User: The target is a nuclear transport factor 2 family protein, with this sequence: MYSLILLTIVDNEQCHEHKKRNPTQHIVNINIQSMNEISLNSENYIKIENVIRRYLDILYKGDIDLIEKVFLKEATVNSVTDGKIISIDMVGFRERIATRSSPESSGEKRDDKIIMIDISSPTTAMARVECMILKNHYTDYLSLIKVNEKWGIISKVFHMNPET
The starting design is a 71-residue minibinder: MSNKDKKLLIIKLIMPDGSSQSVGFYPTDKQIEMATQMVKDFVKEHPMNFENFRKLIQLIFEAIEEDDKNQ

Co-folded model of the target and the binder:
């Protein structure tokens, strides 16, 4: 009986397809997909990435109109500051975004990245995201759920690293 | 580095009974090569079960994070 590790690369450009198959105990198979050839296994990753990219647009551009498209209304944003729990709902989050200068308007270079997406079930996922916002480094853990075939953020937990 | 240089990499373990787990990363092409080699090396040294798969995923995440710091 074989275990299979499948590496799938989702690429917007045509790529050389590489398959390596070994009849031993463990088989590593490399699969390269174009956006036109997306399998069902890749579809939820693409959808979640799109939600996260819009989330990052909220942060960088200060685009409050995207909040309702990205976050569930029940979502919360949580962190620890000076040993105290800070928890805000979507009204508070909207106010924070609306009342600060956006990184874009301040001329700050955009610096964000999606580190990892972990899908645990057809309806539940998390993502680890890093970004620079107003010269501070943030690590975000985003929890996502799928409701009515649409992925949305239900929880943001984050840590701000000191300036360097 | 622009986001154009990064691609979605999905790593999936499928067990003989059809059960599976997967994790997605957003590495550069160089990091994909690194992750691929790490997978090949890891499967030589470890039984493939979900516990070891999660250890492998953590190692790959840490390697990508370290590589990003050096760029």
């Amino acid at each position: 009986m074989y275990s299979l590790i499948l590496l799938t690369i989702v690429d917007n450009e045509q790529c050389h397809e590489h398959k390596k198959r070994n009849p031993t105990q463990h088989i590593v198979n490399i699969n390269i997909q174009s956006m036109n050839e997306i399998s069902l296994n890749s579809e939820n990753y693409i959808k979640i990435e799109n939600v996260i990219r819009r989330y990052l647009d909220i942060l960088y551009k200060g685009d409050i109109d995207l909040i309702e498209k990205v976050f569930l209304k029940e979502a919360t944003v949580n962190s620890v500051t000076d040993g105290k729990i800070i928890s805000i709902d979507m009204v508070g989050f909207r106010e924070r975004i609306a009342t600060r200068s956006s990184p874009e308007s301040s001329g700050e270079k955009r610096d964000d990245k999606i580190i990892m997406i972990d899908i645990s079930s057809p309806t539940t996922a998390m993502a680890r995201v890093e970004c620079m916002i107003l010269k501070n480094h943030y690590t975000d853990y985003l929890s996502l759920i799928k409701v009515n075939e649409k992925w949305g953020i239900i929880s943001k937990v984050f840590h701000m690293n000191p300036e360097t | 580095m622009s986001n154009k240089d990064k691609k979605l990499l999905i790593i999936k373990l499928i067990m003989p009974d059809g059960s599976s787990q997967s994790v997605g990363f957003y590495p550069t092409d160089k990091q994909i090569e690194m992750a691929t080699q790490m997978v090949k090396d890891f499967v030589k040294e470890h039984p493939m079960n979900f516990e070891n798969f999660r250890k492998l995923i953590q190692l790959i995440f840490e390697a990508i994070e370290e590589d990003d710091k050096n760029q």
Which part of the target is the site?

Model: It spans the target's N-terminal segment, the helix running through Asn41 and Arg53, and the strand from Asp112 to Ser120. None of these binders has been made or assayed, so every structure and outcome here is a prediction.

User: What does p.Val23Tyr/p.Ile32Tyr do, in the binder's second strand and first helix?

Model: Computed binding goes down. Neither the starting design nor this variant docks convincingly, so contacts cannot say why.

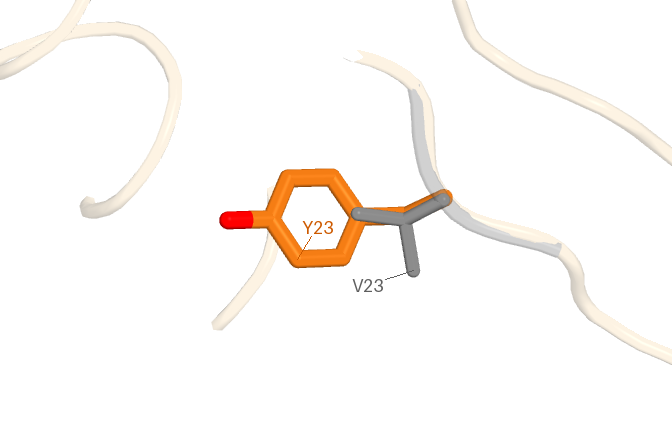
The p.Val23Tyr replacement, with the old binder overlaid on the new pose and no target residue near enough to draw; close-ups show old side chains in gray, new ones in orange and target residues in blue. Throughout, dashed lines are the polar contacts of just the one model drawn; the text goes by what most predictions agree on, which may be fewer bonds.

User: And p.Ile10Phe, in the first strand?

Model: It comes out behind in the prediction. The larger aromatic side chain leaves the binder's placement just as uncertain.

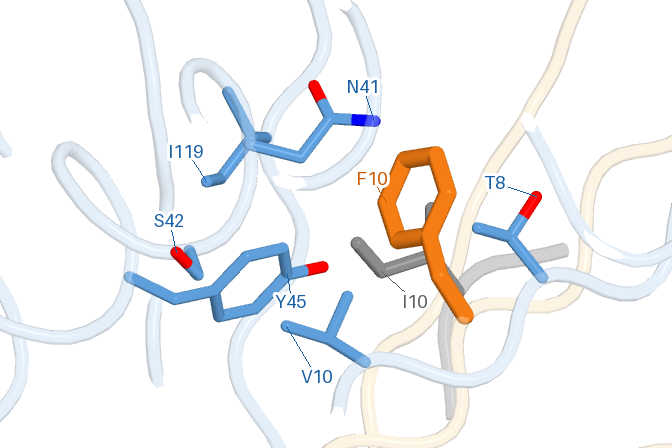
The p.Ile10Phe replacement, with target residues including Thr8, Ser42 and Tyr45.

User: What about p.Asp68Gln, in the second helix?

Model: This is expected to reduce affinity. It removes a negative charge, but there is no dependable interface to interpret.

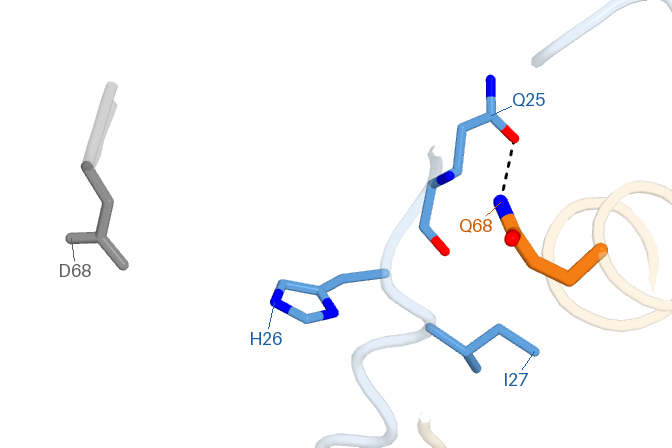
The p.Asp68Gln replacement with target Gln25, His26 and Ile27, the old binder overlaid on the new pose.

User: How does p.Lys7His/p.Asp68Met fare, changing a loop residue as well?

Model: The pair is predicted to destabilize the complex. Docking stays unresolved, and neither replacement can be singled out.

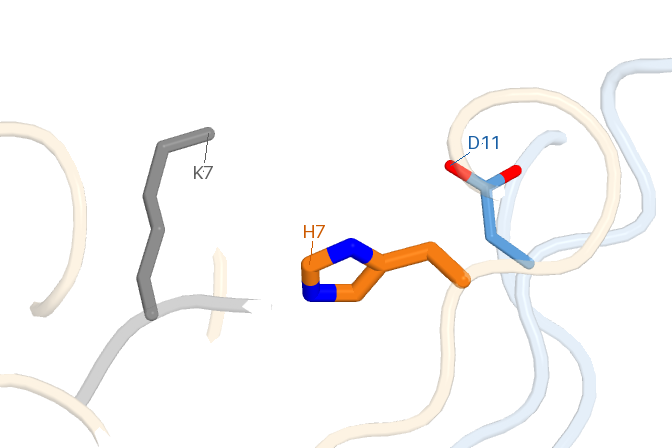
The p.Lys7His replacement with target Asp11, the old binder overlaid on the new pose.

User: And p.Arg54Trp/p.Phe61Gln, both in the second helix?

Model: Computed binding is about the same. One position gains an aromatic ring and the other loses one, with the binder still lacking a defined placement.

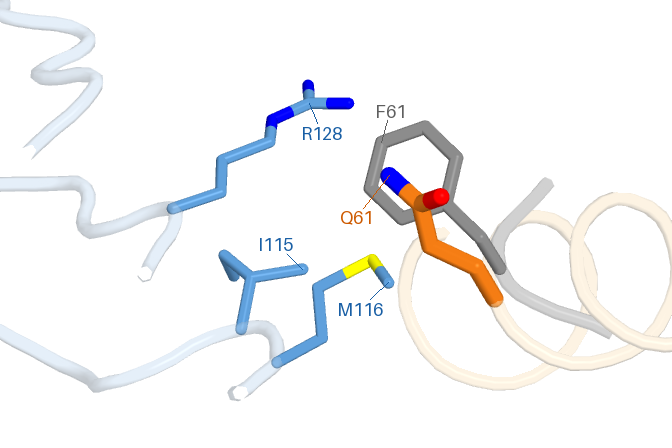
The p.Phe61Gln replacement, with target Ile115, Met116 and Arg128.

User: What happens with p.Asp68Tyr?

Model: Predicted binding drops. Every variant that replaces Asp68 trails the starting design, though none supplies a reliable contact to explain it.

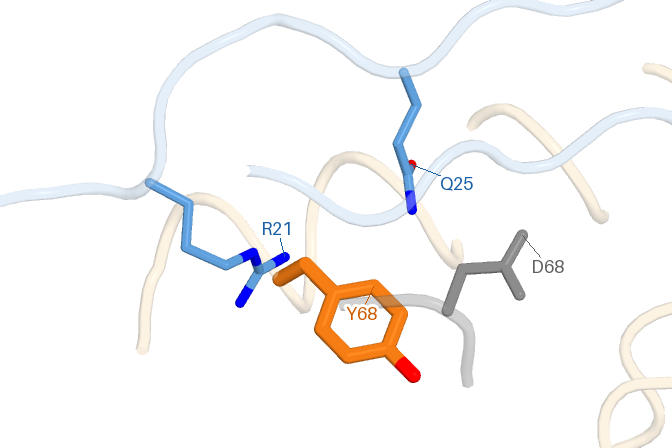
The p.Asp68Tyr replacement with target Arg21 and Gln25, the old binder overlaid on the new pose.

User: And p.Leu9Gly, in the first strand?

Model: It falls behind in the prediction. Glycine generally weakens strands, which may matter here, but the pose is too uncertain to tell.

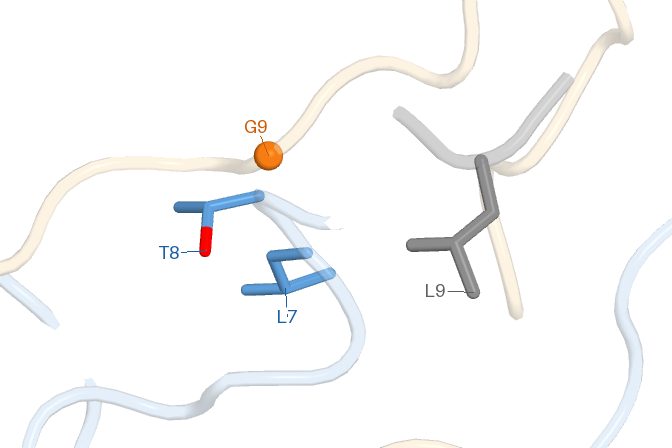
The p.Leu9Gly replacement with target Leu7 and Thr8, the old binder overlaid on the new pose.

User: What does p.Lys12Glu do in that same strand?

Model: It is expected to enhance affinity, and it becomes the working design. The binder now has a credible pose, in which Glu12 pairs its backbone with target Leu6 and hydrogen-bonds to target Asn41. Unlike lysine, glutamate can accept a hydrogen bond from an asparagine amide, which may help hold the strands in register.

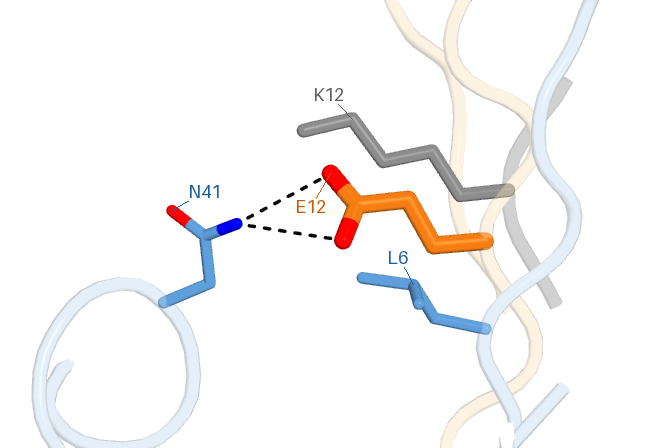
The p.Lys12Glu replacement, with target Leu6 and Asn41.

User: From there, what about p.Leu9Ala/p.Glu12Trp/p.Phe25Arg, across both strands?

Model: Computed binding goes down, and the defined pose disappears. In the working design, Leu9 rests against target Leu7, Glu12 bonds to Asn41, and Phe25 lies against target Met116. All these side chains change together, so the loss could be hydrophobic, polar or both.

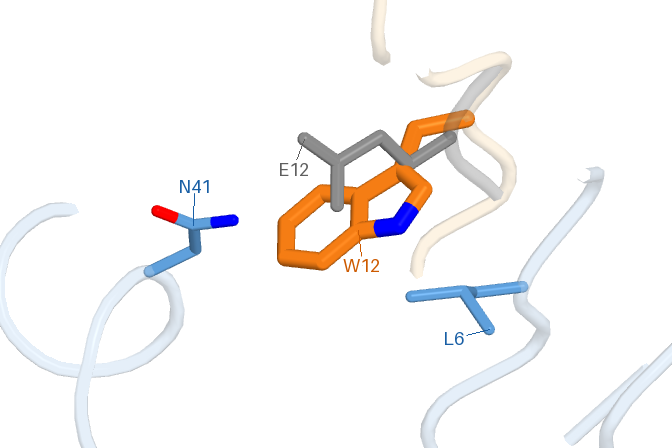
The p.Glu12Trp replacement with target Leu6 and Asn41, the variant overlaid on the earlier design's pose.

User: And p.Met15Glu, at the end of the first strand?

Model: Computed binding goes up sharply, making this the working design. Met15 only grazes target Ser3, whereas Glu15 hydrogen-bonds to it, plausibly fastening that end of the strand. The binder's first helix also changes contacts: Val39 and Lys40 leave target Ile30, and Val39 meets target Val28.

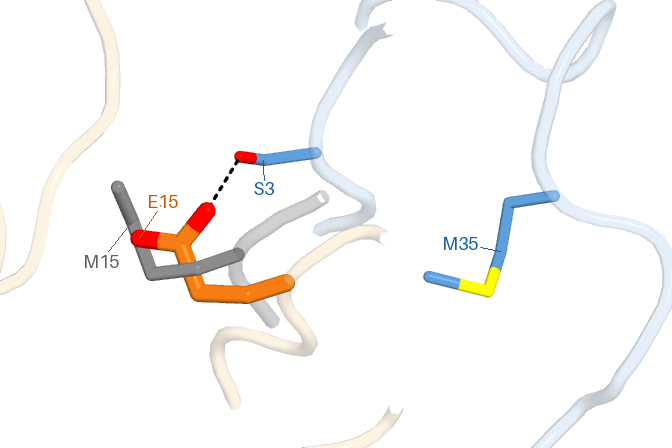
The p.Met15Glu replacement, with target Ser3 and Met35.

User: How about p.Glu33Ala/p.Phe61Lys, one in each helix?

Model: The pair comes out ahead in the prediction, and both replacements are kept. The local contacts do not explain it. Position 33 has no stable target partner before or after, and position 61 trades packing against target Ile115 for a positive charge near target Arg128, which is normally unfavorable.

The gain may lie in the binder's second strand, where Ser22 adds a hydrogen bond to target Asn41 and backbone pairing with Ile119, while Val23 settles against target Asp118. Neither replacement can be credited alone.

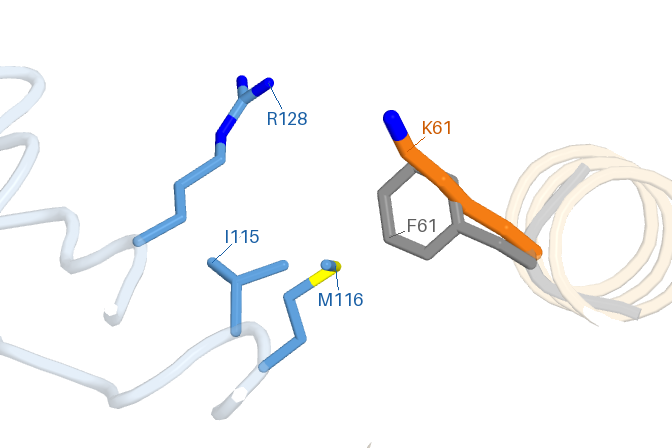
The p.Phe61Lys replacement, with target Ile115, Met116 and Arg128.

User: What about p.Asn3Trp/p.Lys4Gln/p.Val43Ile, in the N-terminal loop and first helix?

Model: These are predicted to stabilize the complex, and all join the working design. Where Asn3 touches only target Lys113, Trp3 nestles among target Glu49, Arg53, Leu56, Lys113 and Ile114 and hydrogen-bonds to Asp112. Its broad ring suits both hydrophobic residues and the carbon stems of charged ones.

Gln4 keeps the backbone hydrogen bond to target Asn12. Ile43 merely brushes target Ile5 and Val28 through Ile30, where Val43 sits against Ile30. Binder Lys61 also takes up a contact with target Met116 as Val23 loses one. Tryptophan looks the likeliest contributor, but no variant isolates it.

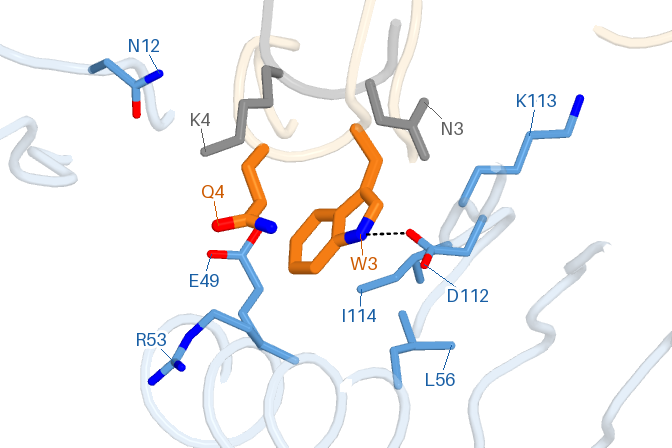
The p.Asn3Trp/p.Lys4Gln replacements, with target residues including Asn12, Glu49, Arg53, Leu56, Asp112 and Ile114.

User: And p.Ile14Arg/p.Ser22Tyr, one in each strand?

Model: Expected affinity is greatly reduced, and the binder no longer docks reliably. In the working design, Ile14 pairs its backbone with target Leu4 and packs against Leu6, while Ser22 hydrogen-bonds to target Asn41 and Tyr45. A charge against leucine, or a bulky ring in serine's place, could each be responsible.

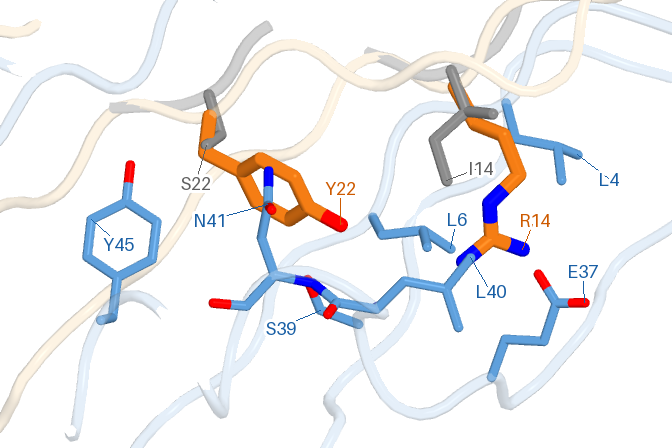
The p.Ile14Arg/p.Ser22Tyr replacements with target residues including Leu4, Leu6, Asn41 and Tyr45, the variant overlaid on the earlier design's pose.

User: What does p.Gln21Tyr do, in the second strand?

Model: It is predicted to destabilize the complex severely. Gln21 lies against target Ser120, and with tyrosine the whole pose becomes uncertain. The ring may fit poorly there.

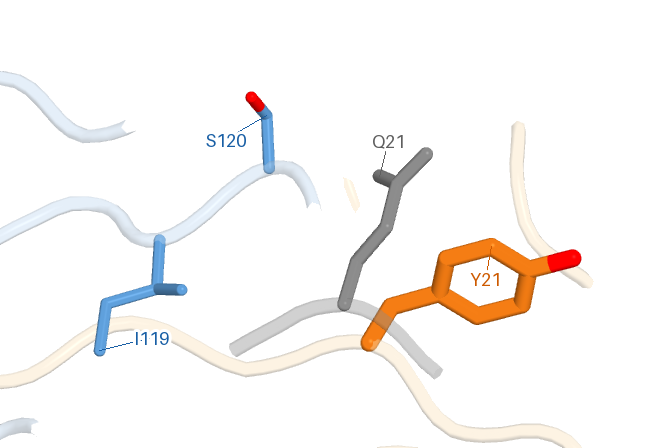
The p.Gln21Tyr replacement, with target Ile119 and Ser120.

User: And p.Gln21Glu?

Model: This comes out far behind in the prediction too. Glu21 loses the Ser120 contact, and the distant Trp3 loses target Glu49, Asp112 and Lys113. New contacts from binder Tyr26 to target Ile117, and a salt bridge from binder Glu65 to target Arg128, do not compensate. Glutamate is about glutamine's size, so bulk alone cannot explain both results; the position seems to prefer a neutral amide.

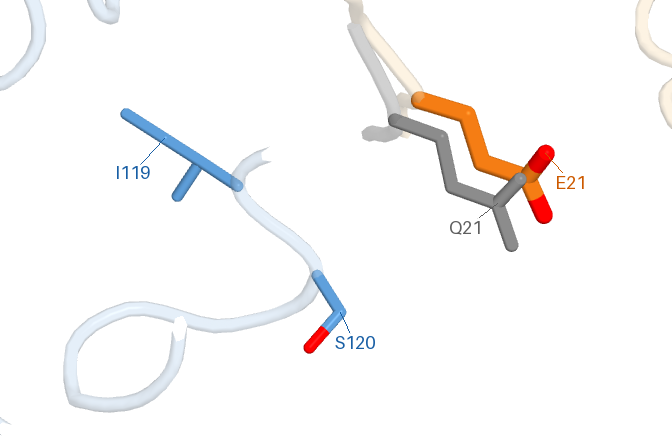
The p.Gln21Glu replacement, with target Ile119 and Ser120.

User: How does p.Lys6Glu/p.Pro16Ala/p.Leu56Phe fare, in two loops and the second helix?

Model: Computed binding goes down steeply. Glu6 retains the backbone hydrogen bond to target Arg21. Ala16 swaps proline's packing against target Met1 and Tyr2 for a backbone bond to Tyr2, and Phe56 loses leucine's light touch on target Ile5. Binder Val23 regains target Met116, but Trp3 again loses Glu49, Asp112 and Lys113. That loosening may contribute, though it cannot be pinned on one replacement.

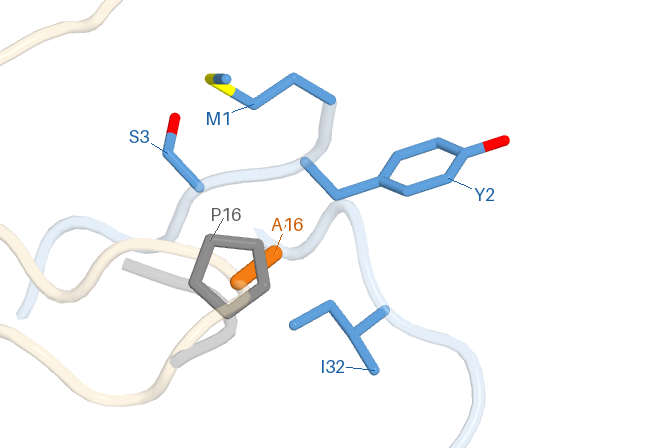
The p.Pro16Ala replacement, with target Met1, Tyr2, Ser3 and Ile32.

User: And p.Asp5Glu, in the N-terminal loop?

Model: It is expected to reduce affinity. Asp5 forms a salt bridge with target Lys19, while Glu5 finds no lasting partner, and binder Ile10 loses its packing against target Thr8. The charge is unchanged, so the extra length probably spoils the geometry.

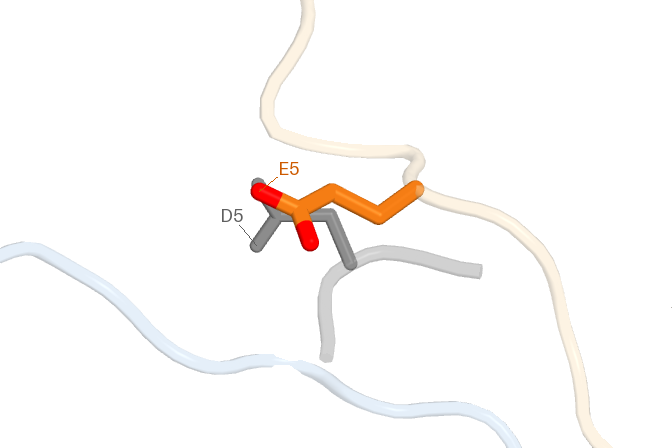
The p.Asp5Glu replacement, with the old binder overlaid on the new pose and no target residue near enough to draw.

User: Which design is best overall?

Model: The working design carrying p.Asn3Trp/p.Lys4Gln/p.Lys12Glu/p.Met15Glu/p.Glu33Ala/p.Val43Ile/p.Phe61Lys is predicted to bind far better than the start, with a confidently modelled interface. Its sequence is: MSWQDKKLLIIELIEPDGSSQSVGFYPTDKQIAMATQMVKDFIKEHPMNFENFRKLIQLIKEAIEEDDKNQ

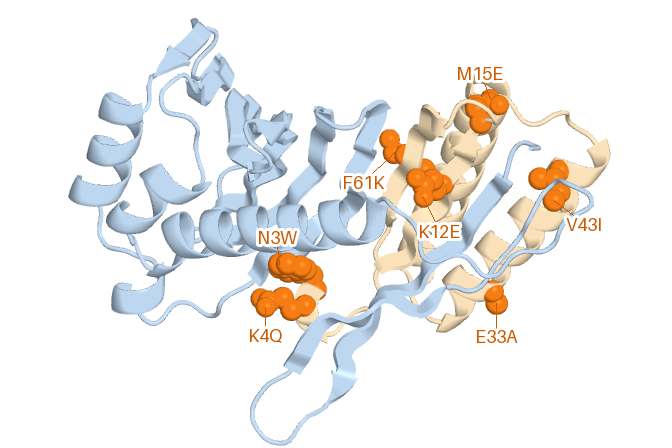
The whole final complex, with the target in pale blue, the binder in pale orange and side chains that differ from the start as orange spheres.

User: What does this target want from a binder?

Model: The predictions favor backbone pairing along two target strands: the binder's first strand with Leu4 through Val10, and its second with Ile117 and Ile119. The best-supported side chains are binder Glu12 and Glu15, hydrogen-bonding to target Asn41 and Ser3, neutral Gln21 against Ser120, and short, acidic Asp5 facing Lys19.

With less direct evidence, they favor a large aromatic at binder position 3, small polar Ser22 beside target Asn41 and Tyr45, and hydrophobic Leu9, Ile14, Pro16 and Phe25. Binder Arg54 also forms a salt bridge with target Asp118 in the final model.

They disfavor tyrosine or glutamate at position 21, lengthening Asp5, and combinations that strip hydrophobic packing or put bulky rings in place of the strands' hydrogen-bonding side chains.